User: The target is a putative nucleic acid-binding protein from Aurantimonadaceae: MDGPTIYLDTNVLIALVEPVAPLTPNQRVFVEQIDAGALIAVTSEIALAECLVKPLTDAVAHTVRAYYALFASQSWLAVMSVSRAVLVEAAALRAAHRMALPDAIHVASARLAEASAFVTDDRRLPVPAVEKLGWSDMPVIR

The starting antibody Fv is: VH: DVQLQESGPSLVKPSQTLSLTCSVTGDTDKVKSASWIRKFPGNRLEYMGFVLESGDTQYNPSLKSRISITRDTSKNQYYLDLNSVTTEDTATYYCANVRLNYWGQGTLVTVSA VL: DIVLTQSPATLSVTPGNSVSLSCRASQSVSNRLHWYQQKSHESPRLLIKYASTLESGIPSRFSGSGSGTDFTLSINSVETEDFGMYFCQQSKTLNRTFGGGTKLEIK

Predicted structure:
Amino acid sequence: MDGPTIYLDTNVLIALVEPVAPLTPNQRVFVEQIDAGALIAVTSEIALAECLVKPLTDAVAHTVRAYYALFASQSWLAVMSVSRAVLVEAAALRAAHRMALPDAIHVASARLAEASAFVTDDRRLPVPAVEKLGWSDMPVIR
Amino acid sequence: DVQLQESGPSLVKPSQTLSLTCSVTGDTDKVKSASWIRKFPGNRLEYMGFVLESGDTQYNPSLKSRISITRDTSKNQYYLDLNSVTTEDTATYYCANVRLNYWGQGTLVTVSA
Amino acid sequence: DIVLTQSPATLSVTPGNSVSLSCRASQSVSNRLHWYQQKSHESPRLLIKYASTLESGIPSRFSGSGSGTDFTLSINSVETEDFGMYFCQQSKTLNRTFGGGTKLEIK
């Protein structure tokens, strides 16, 4: 894979697998940039745990299978393990900032992946050393 | 296997438009978007930009006023237009996929009066 | 623009010996640094991606190391087919840039 790495939070993955609206033009360009290999999408294994809660609760088996397929090694999404290094970084982030542990694991994962951007609509989430981009107002990455 | 091949004139006069075609054959699903790269005399490489399957583009800022990269998905062809050329645009021009792991053979374009 | 500076410009080596080629970035590119070989009258060939990952089909005598701003391509026991140009390339930004190249030639 050859391109800038872009970290996707759980809500972005949910928007892609369980859309409630058509993608905006800029979101469509972003997805195409990933498909072409111009950008590389990355997330954490913790996102799988977060994605699965609602479809398991609602007993929607095909959605559960879609998330398993998305997180599989042949998928376009690169998935980081929640390693000791990630957990140590997450602890440092929590010591320096007010954030919940899941958020700290996401931010730590993006930092250790050396992501060029972190995509989230959470305006309050601190993401030190990584550019934060909104999903709902996604720019065209140039 | 996939093959990319550049074609177009080898000689272009200053102030004219340099126009090249990249034709993709074989396993064309491996190249759904394309990049253009050029190599100057003296072996310096310059990334020029890319076009996606949708037609969306990204250009090297140094070229953005003169460059157009387009495609025809029905023909598996990609096009480079570089306007207002000078002798400084003399180079070997390559097309490649966006990942830069499949390259054409390159075509030398000389810009000369 | 991210400037990549390769050194030396020319490296002369006797086949069988090992060499290291340097690439230095003007700012951090993390691990988004790739290495290409270009032999005379050929197109560039990807050797190493993401600083240290060998591309499929590339001999194991090629290896890469480094991160951030300083990167090295190593060729263990150079073979006669290895002579040619070597370029580094960064993909930290969509506007990719290449280094000026190192010519590997027979001593």

Where does it sit?

Expert: The site spans the target's N-terminal M1 to T5, a helical face from V29 to A36, the following G37 to I40, the E114 to S116 loop, and C-terminal I141 and R142. Antibody residues are labelled heavy or light and numbered sequentially along each chain; unlabelled residues are the target's. Every structure and every change in binding here is computed, not measured.

User: Heavy S54 in CDR-H2 hydrogen-bonds to E32 through side chain and backbone, while light Q89 grazes D2. Is heavy S54Y + light Q89N stronger or weaker than its parent, the best design so far?

Expert: Weaker, by prediction. The tyrosine rests against E32 without those hydrogen bonds, and the asparagine makes no lasting contact. The lost bonds are a plausible cause, though neither substitution is isolated.

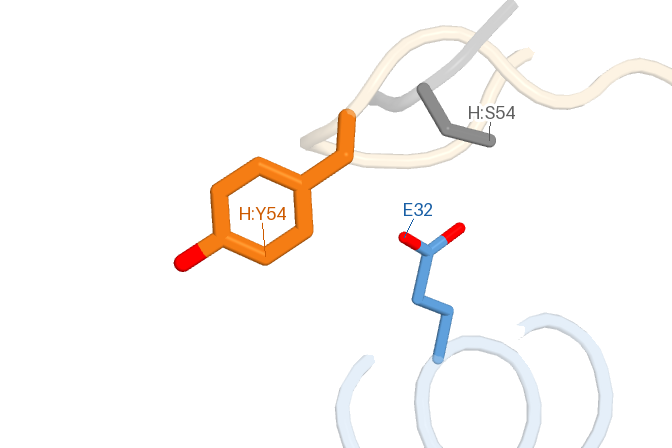
Heavy S54Y beside E32, with the old side chain gray, the new one orange and target residues blue. Each close-up shows one of several predicted models, with close polar atoms joined by dashes; only those that persist from model to model count as bonds in the text.

User: If we swap in heavy S54T alone at that E32 contact, does the antibody hold on differently?

Expert: Yes, its predicted hold is far worse, and no reliable pose emerges. Threonine keeps the hydroxyl, so its extra methyl may crowd the site or distort the loop.

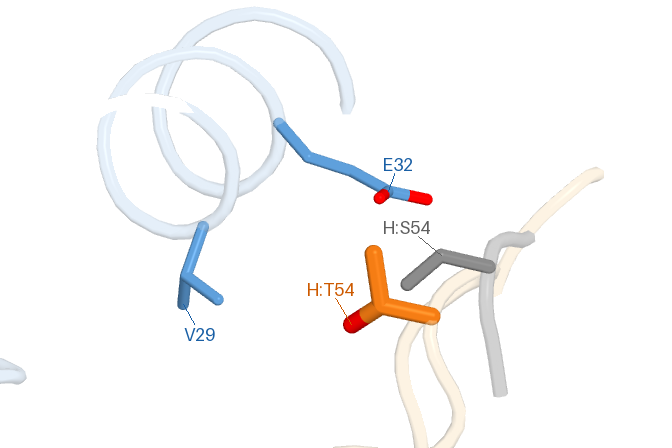
Heavy S54T with V29 and E32.

User: Heavy T57 hydrogen-bonds to R142 through its backbone. Is heavy T57N likely to hurt?

Expert: No, predicted binding stays about the same, so the parent stands. The bond survives, as expected for one that needs no side chain, and heavy Q58 now leans on R142.

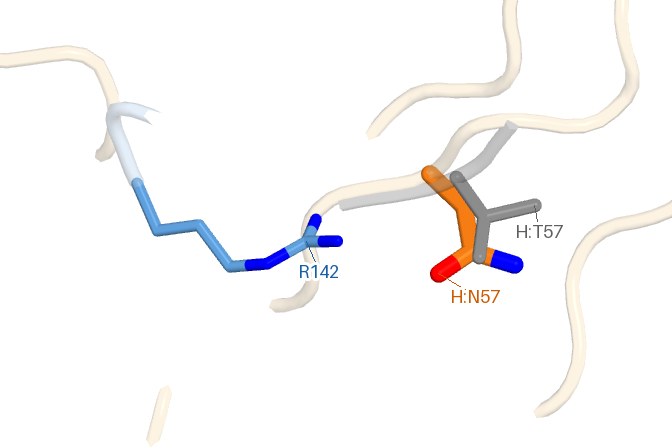
Heavy T57N with R142.

User: Heavy R99 in CDR-H3 bonds to the A36 backbone and touches G37. How does heavy R99K affect affinity?

Expert: There is no discernible predicted effect, and arginine stays. Lysine keeps the charge and the G37 contact but drops the A36 bond, suggesting that bond matters little.

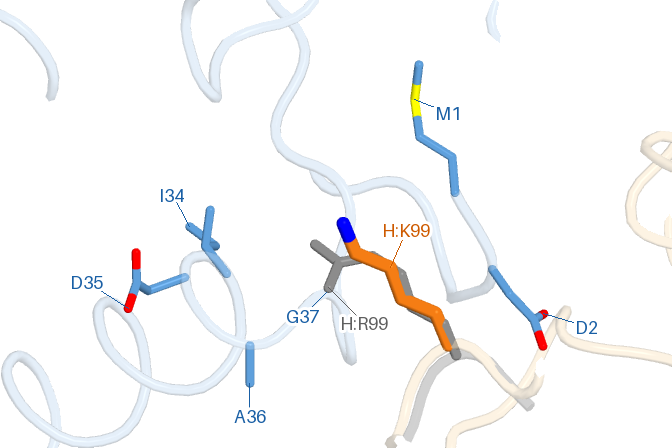
Heavy R99K with M1, D2 and I34 to G37.

User: Heavy L52 lies against E32 and Q33, heavy V98 against A38, and light R32 bonds to T5. Is heavy L52V + heavy V98K + light R32H stronger or weaker?

Expert: Far weaker in the prediction, with no trustworthy pose. A charged lysine may suit the nonpolar A38 contact poorly, but any of the three could be responsible.

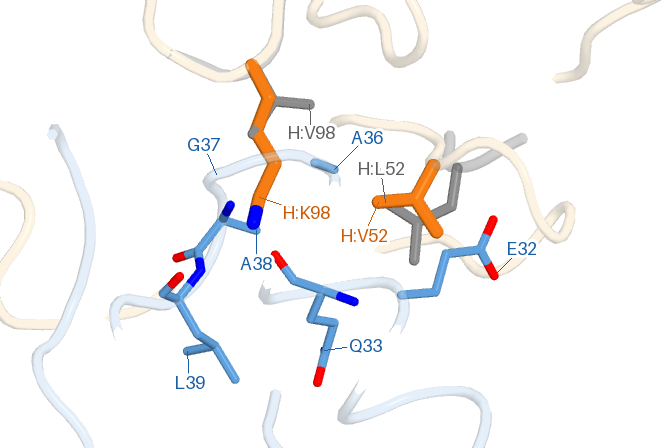
Heavy V98K and heavy L52V laid onto the parent's pose, with E32, Q33 and A36 to L39.

User: Light S91 in CDR-L3 touches and hydrogen-bonds to D2. Does light S91G change the hold?

Expert: Yes, it is predicted to hold better, and becomes the parent. Glycine only brushes D2, G3 and P4, and the light S30 bond to E114 disappears. The contacts don't explain the gain, but the serine's bond appears dispensable.

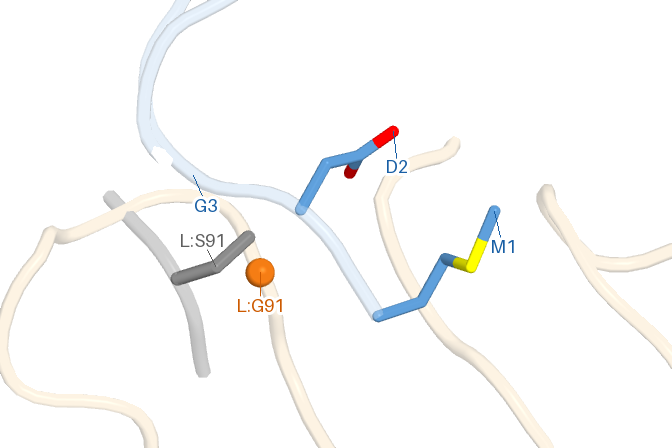
Light S91G with M1, D2 and G3.

User: Heavy E53 makes a backbone hydrogen bond to E32, with their negative charges close together. Is heavy E53N likely to hurt?

Expert: Yes, it likely does. The asparagine has no lasting contact. Heavy K32 gains a salt bridge to D35, but heavy S54 loses its backbone bond to E32 and heavy F50 leaves A38. A shifted CDR-H2 may cost more than removing the repulsion saves.

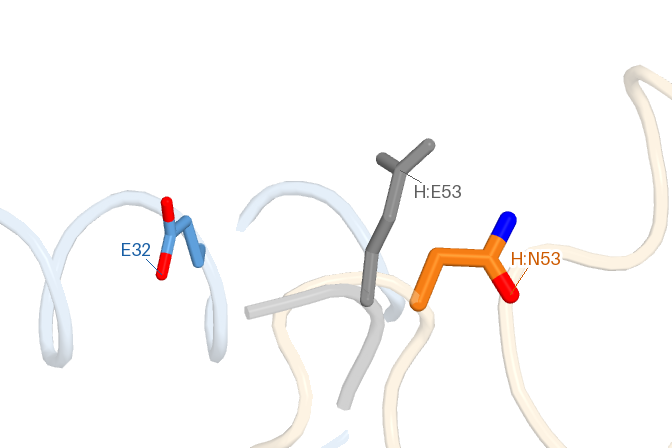
Heavy E53N with E32.

User: Heavy S33 grazes A36, heavy L52 meets E32 and Q33, and light K92 bonds to the E114 backbone. Evaluate heavy S33K + heavy L52R + light K92Y.

Expert: Predicted affinity falls sharply, and the placement is uncertain. All three side chains grow, so crowding is possible, but the blame can't be assigned.

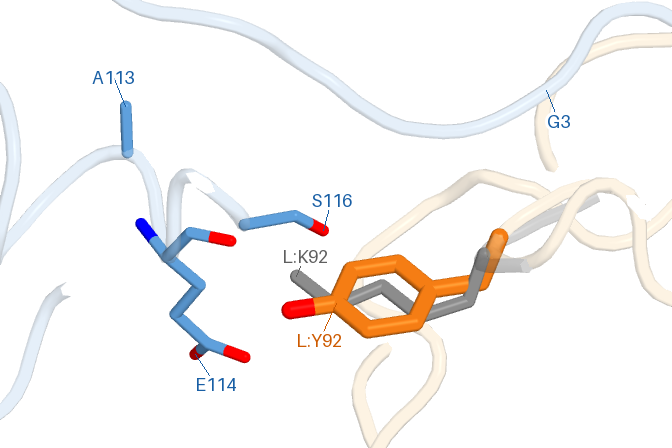
Light K92Y laid onto the parent's pose, with G3, A113, E114 and S116.

User: Light L94 nestles among P4, A38, L39, I141 and R142. With heavy L52 and light K92 placed as before, is heavy L52W + light K92R + light L94I stronger or weaker?

Expert: Much weaker, as modelled, and without a dependable pose. Tryptophan may be too bulky against the helix, or isoleucine's branching may misfit the largely hydrophobic pocket; this variant can't separate the causes.

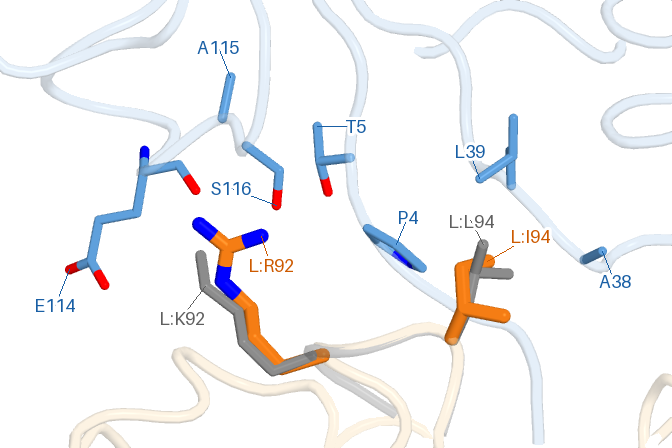
Light L94I and light K92R laid onto the parent's pose, with P4, T5, A38, L39 and E114 to S116.

User: Light G91 just brushes D2 to P4. Does light G91T change the hold?

Expert: Not really; the prediction is about level, so glycine stays. Threonine bonds to the D2 backbone and touches G3, while heavy R99 gains a salt bridge to D2. Since threonine fits too, small size alone is unlikely to explain glycine's advantage over serine.

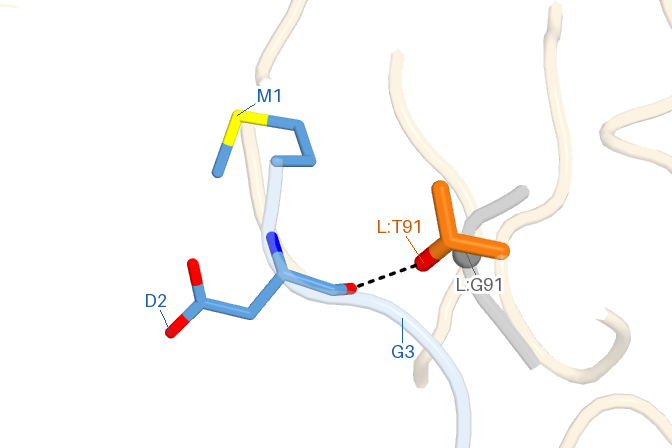
Light G91T with M1, D2 and G3.

User: Heavy Q58 rests on R142, and light R32 in CDR-L1 bonds to T5 and the G3 backbone. Is heavy Q58N + light R32K likely to hurt?

Expert: No, it is predicted to help, and becomes the parent. The asparagine only skims I141 and R142. The lysine keeps arginine's bonds and lies along G3, P4 and T5, while heavy R99 moves from D35 and A36 to M1 and D2. A closer fit around the N-terminus may help, though neither substitution earns the credit alone.

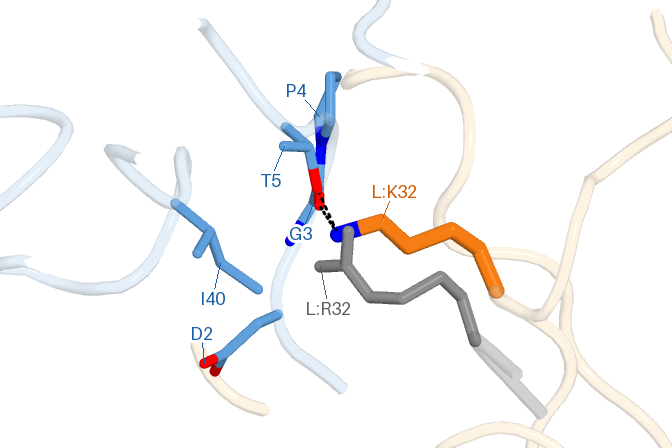
Light R32K with D2 to T5 and I40.

User: Light Y50 in CDR-L2 lies against M1 and I40 and bonds to D2. What does light Y50R do to affinity?

Expert: Nothing discernible in the prediction, so tyrosine stays. Arginine scarcely reaches M1, and heavy R99 lets go of M1 and D2. New contacts, heavy V98 with A36 and light H34 with D2, may compensate.

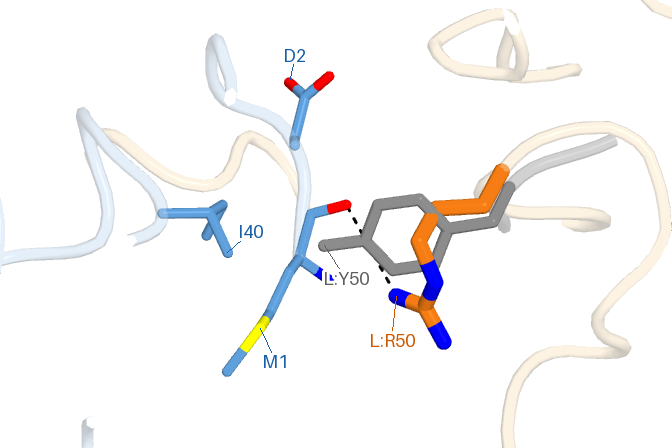
Light Y50R with M1, D2 and I40.

User: Heavy F50 sits against A38, and light Y50 against M1, D2 and I40. Is heavy F50P + light Y50L stronger or weaker?

Expert: Predicted weaker. Neither new residue keeps a stable contact. Because light Y50 tolerates arginine, losing the heavy-chain ring is the likelier cause, though leucine may behave differently.

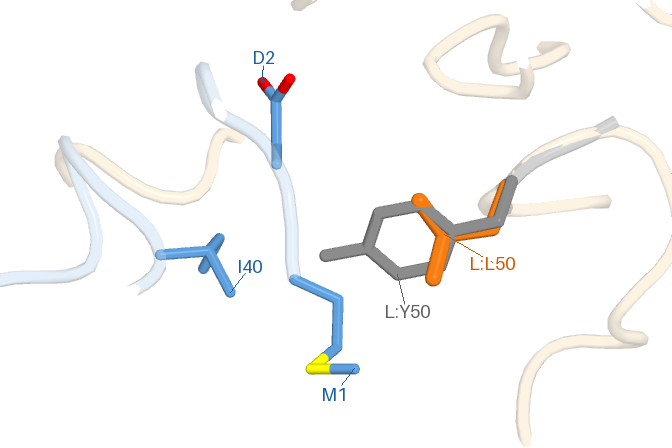
Light Y50L with M1, D2 and I40.

User: Heavy F50 contacts A38, heavy S54 bonds to E32, and light K92 to the E114 backbone. Does heavy F50G + heavy S54R + light K92Y change the hold?

Expert: Yes, it loses much of its predicted hold and has no convincing pose. Arginine could complement E32's charge, yet even threonine seems not to fit there. The other substitutions may contribute too.

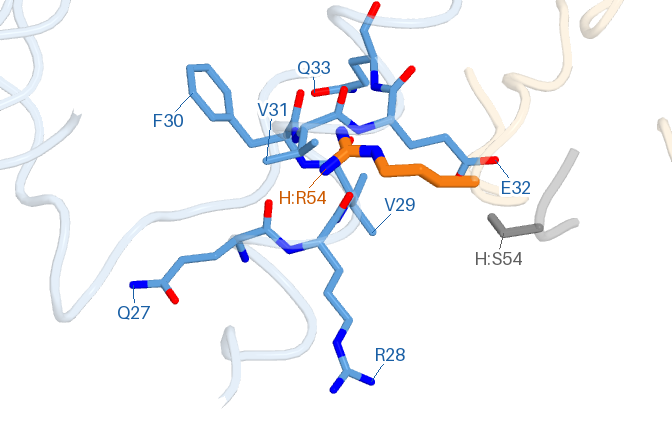
Heavy S54R laid onto the parent's pose, with Q27 to Q33.

User: Heavy S33 grazes A36, light S28 has no lasting contact, and light K32 lies along G3 to T5. Is heavy S33A + light S28R + light K32Q likely to hurt?

Expert: No, it should help according to the prediction, and it becomes the parent. Alanine still grazes A36, glutamine keeps only the G3 backbone bond, and arginine forms a salt bridge with E114. Heavy K32 also pairs with D35. These charge pairs may explain the gain, but no substitution is isolated.

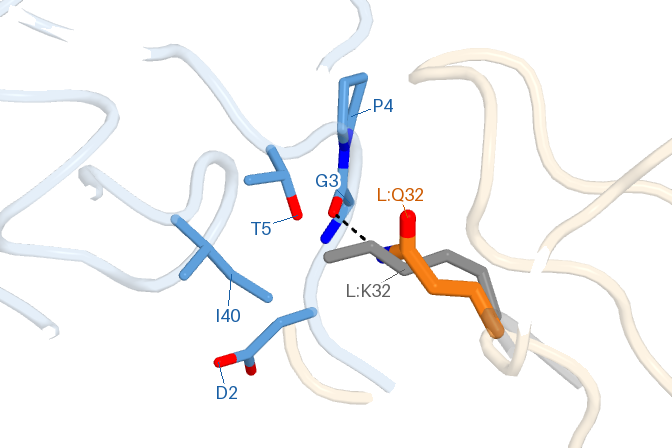
Light K32Q with D2 to T5 and I40.

User: Which design is best overall?

Expert: That one, carrying heavy S33A + heavy Q58N + light S28R + light R32Q + light S91G. It is predicted to bind far better than the start, with a confidently modelled interface.

Its sequence is: VH: DVQLQESGPSLVKPSQTLSLTCSVTGDTDKVKAASWIRKFPGNRLEYMGFVLESGDTNYNPSLKSRISITRDTSKNQYYLDLNSVTTEDTATYYCANVRLNYWGQGTLVTVSA VL: DIVLTQSPATLSVTPGNSVSLSCRASQRVSNQLHWYQQKSHESPRLLIKYASTLESGIPSRFSGSGSGTDFTLSINSVETEDFGMYFCQQGKTLNRTFGGGTKLEIK

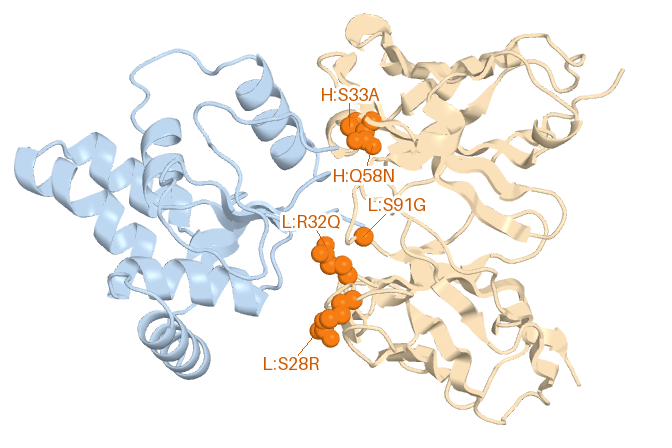
The final complex, target pale blue and antibody pale orange, with side chains that differ from the start as orange spheres.

User: What does this target want from a binder?

Expert: The predictions favor a small serine at heavy 54 bonding to E32, with heavy E53 retained beside it. They favor nonpolar contacts from heavy L52 on the helix, heavy F50 and heavy V98 on A38, and light L94 in the pocket around L39, plus light K92 at the E114 backbone, although these positions change only in combinations.

The best model also has positive side chains at light 28 and heavy 32 facing E114 and D35, and a hydrogen-bond donor at light 32 for the G3 backbone. At light 91, glycine or threonine is preferred to serine. Heavy 57, heavy 99 and light 50 each tolerate the replacement tested alone.

Avoid enlarging heavy 54 or neutralizing heavy E53 with asparagine, and be wary of changing several packed positions together. Extra contacts alone do not guarantee better predicted binding.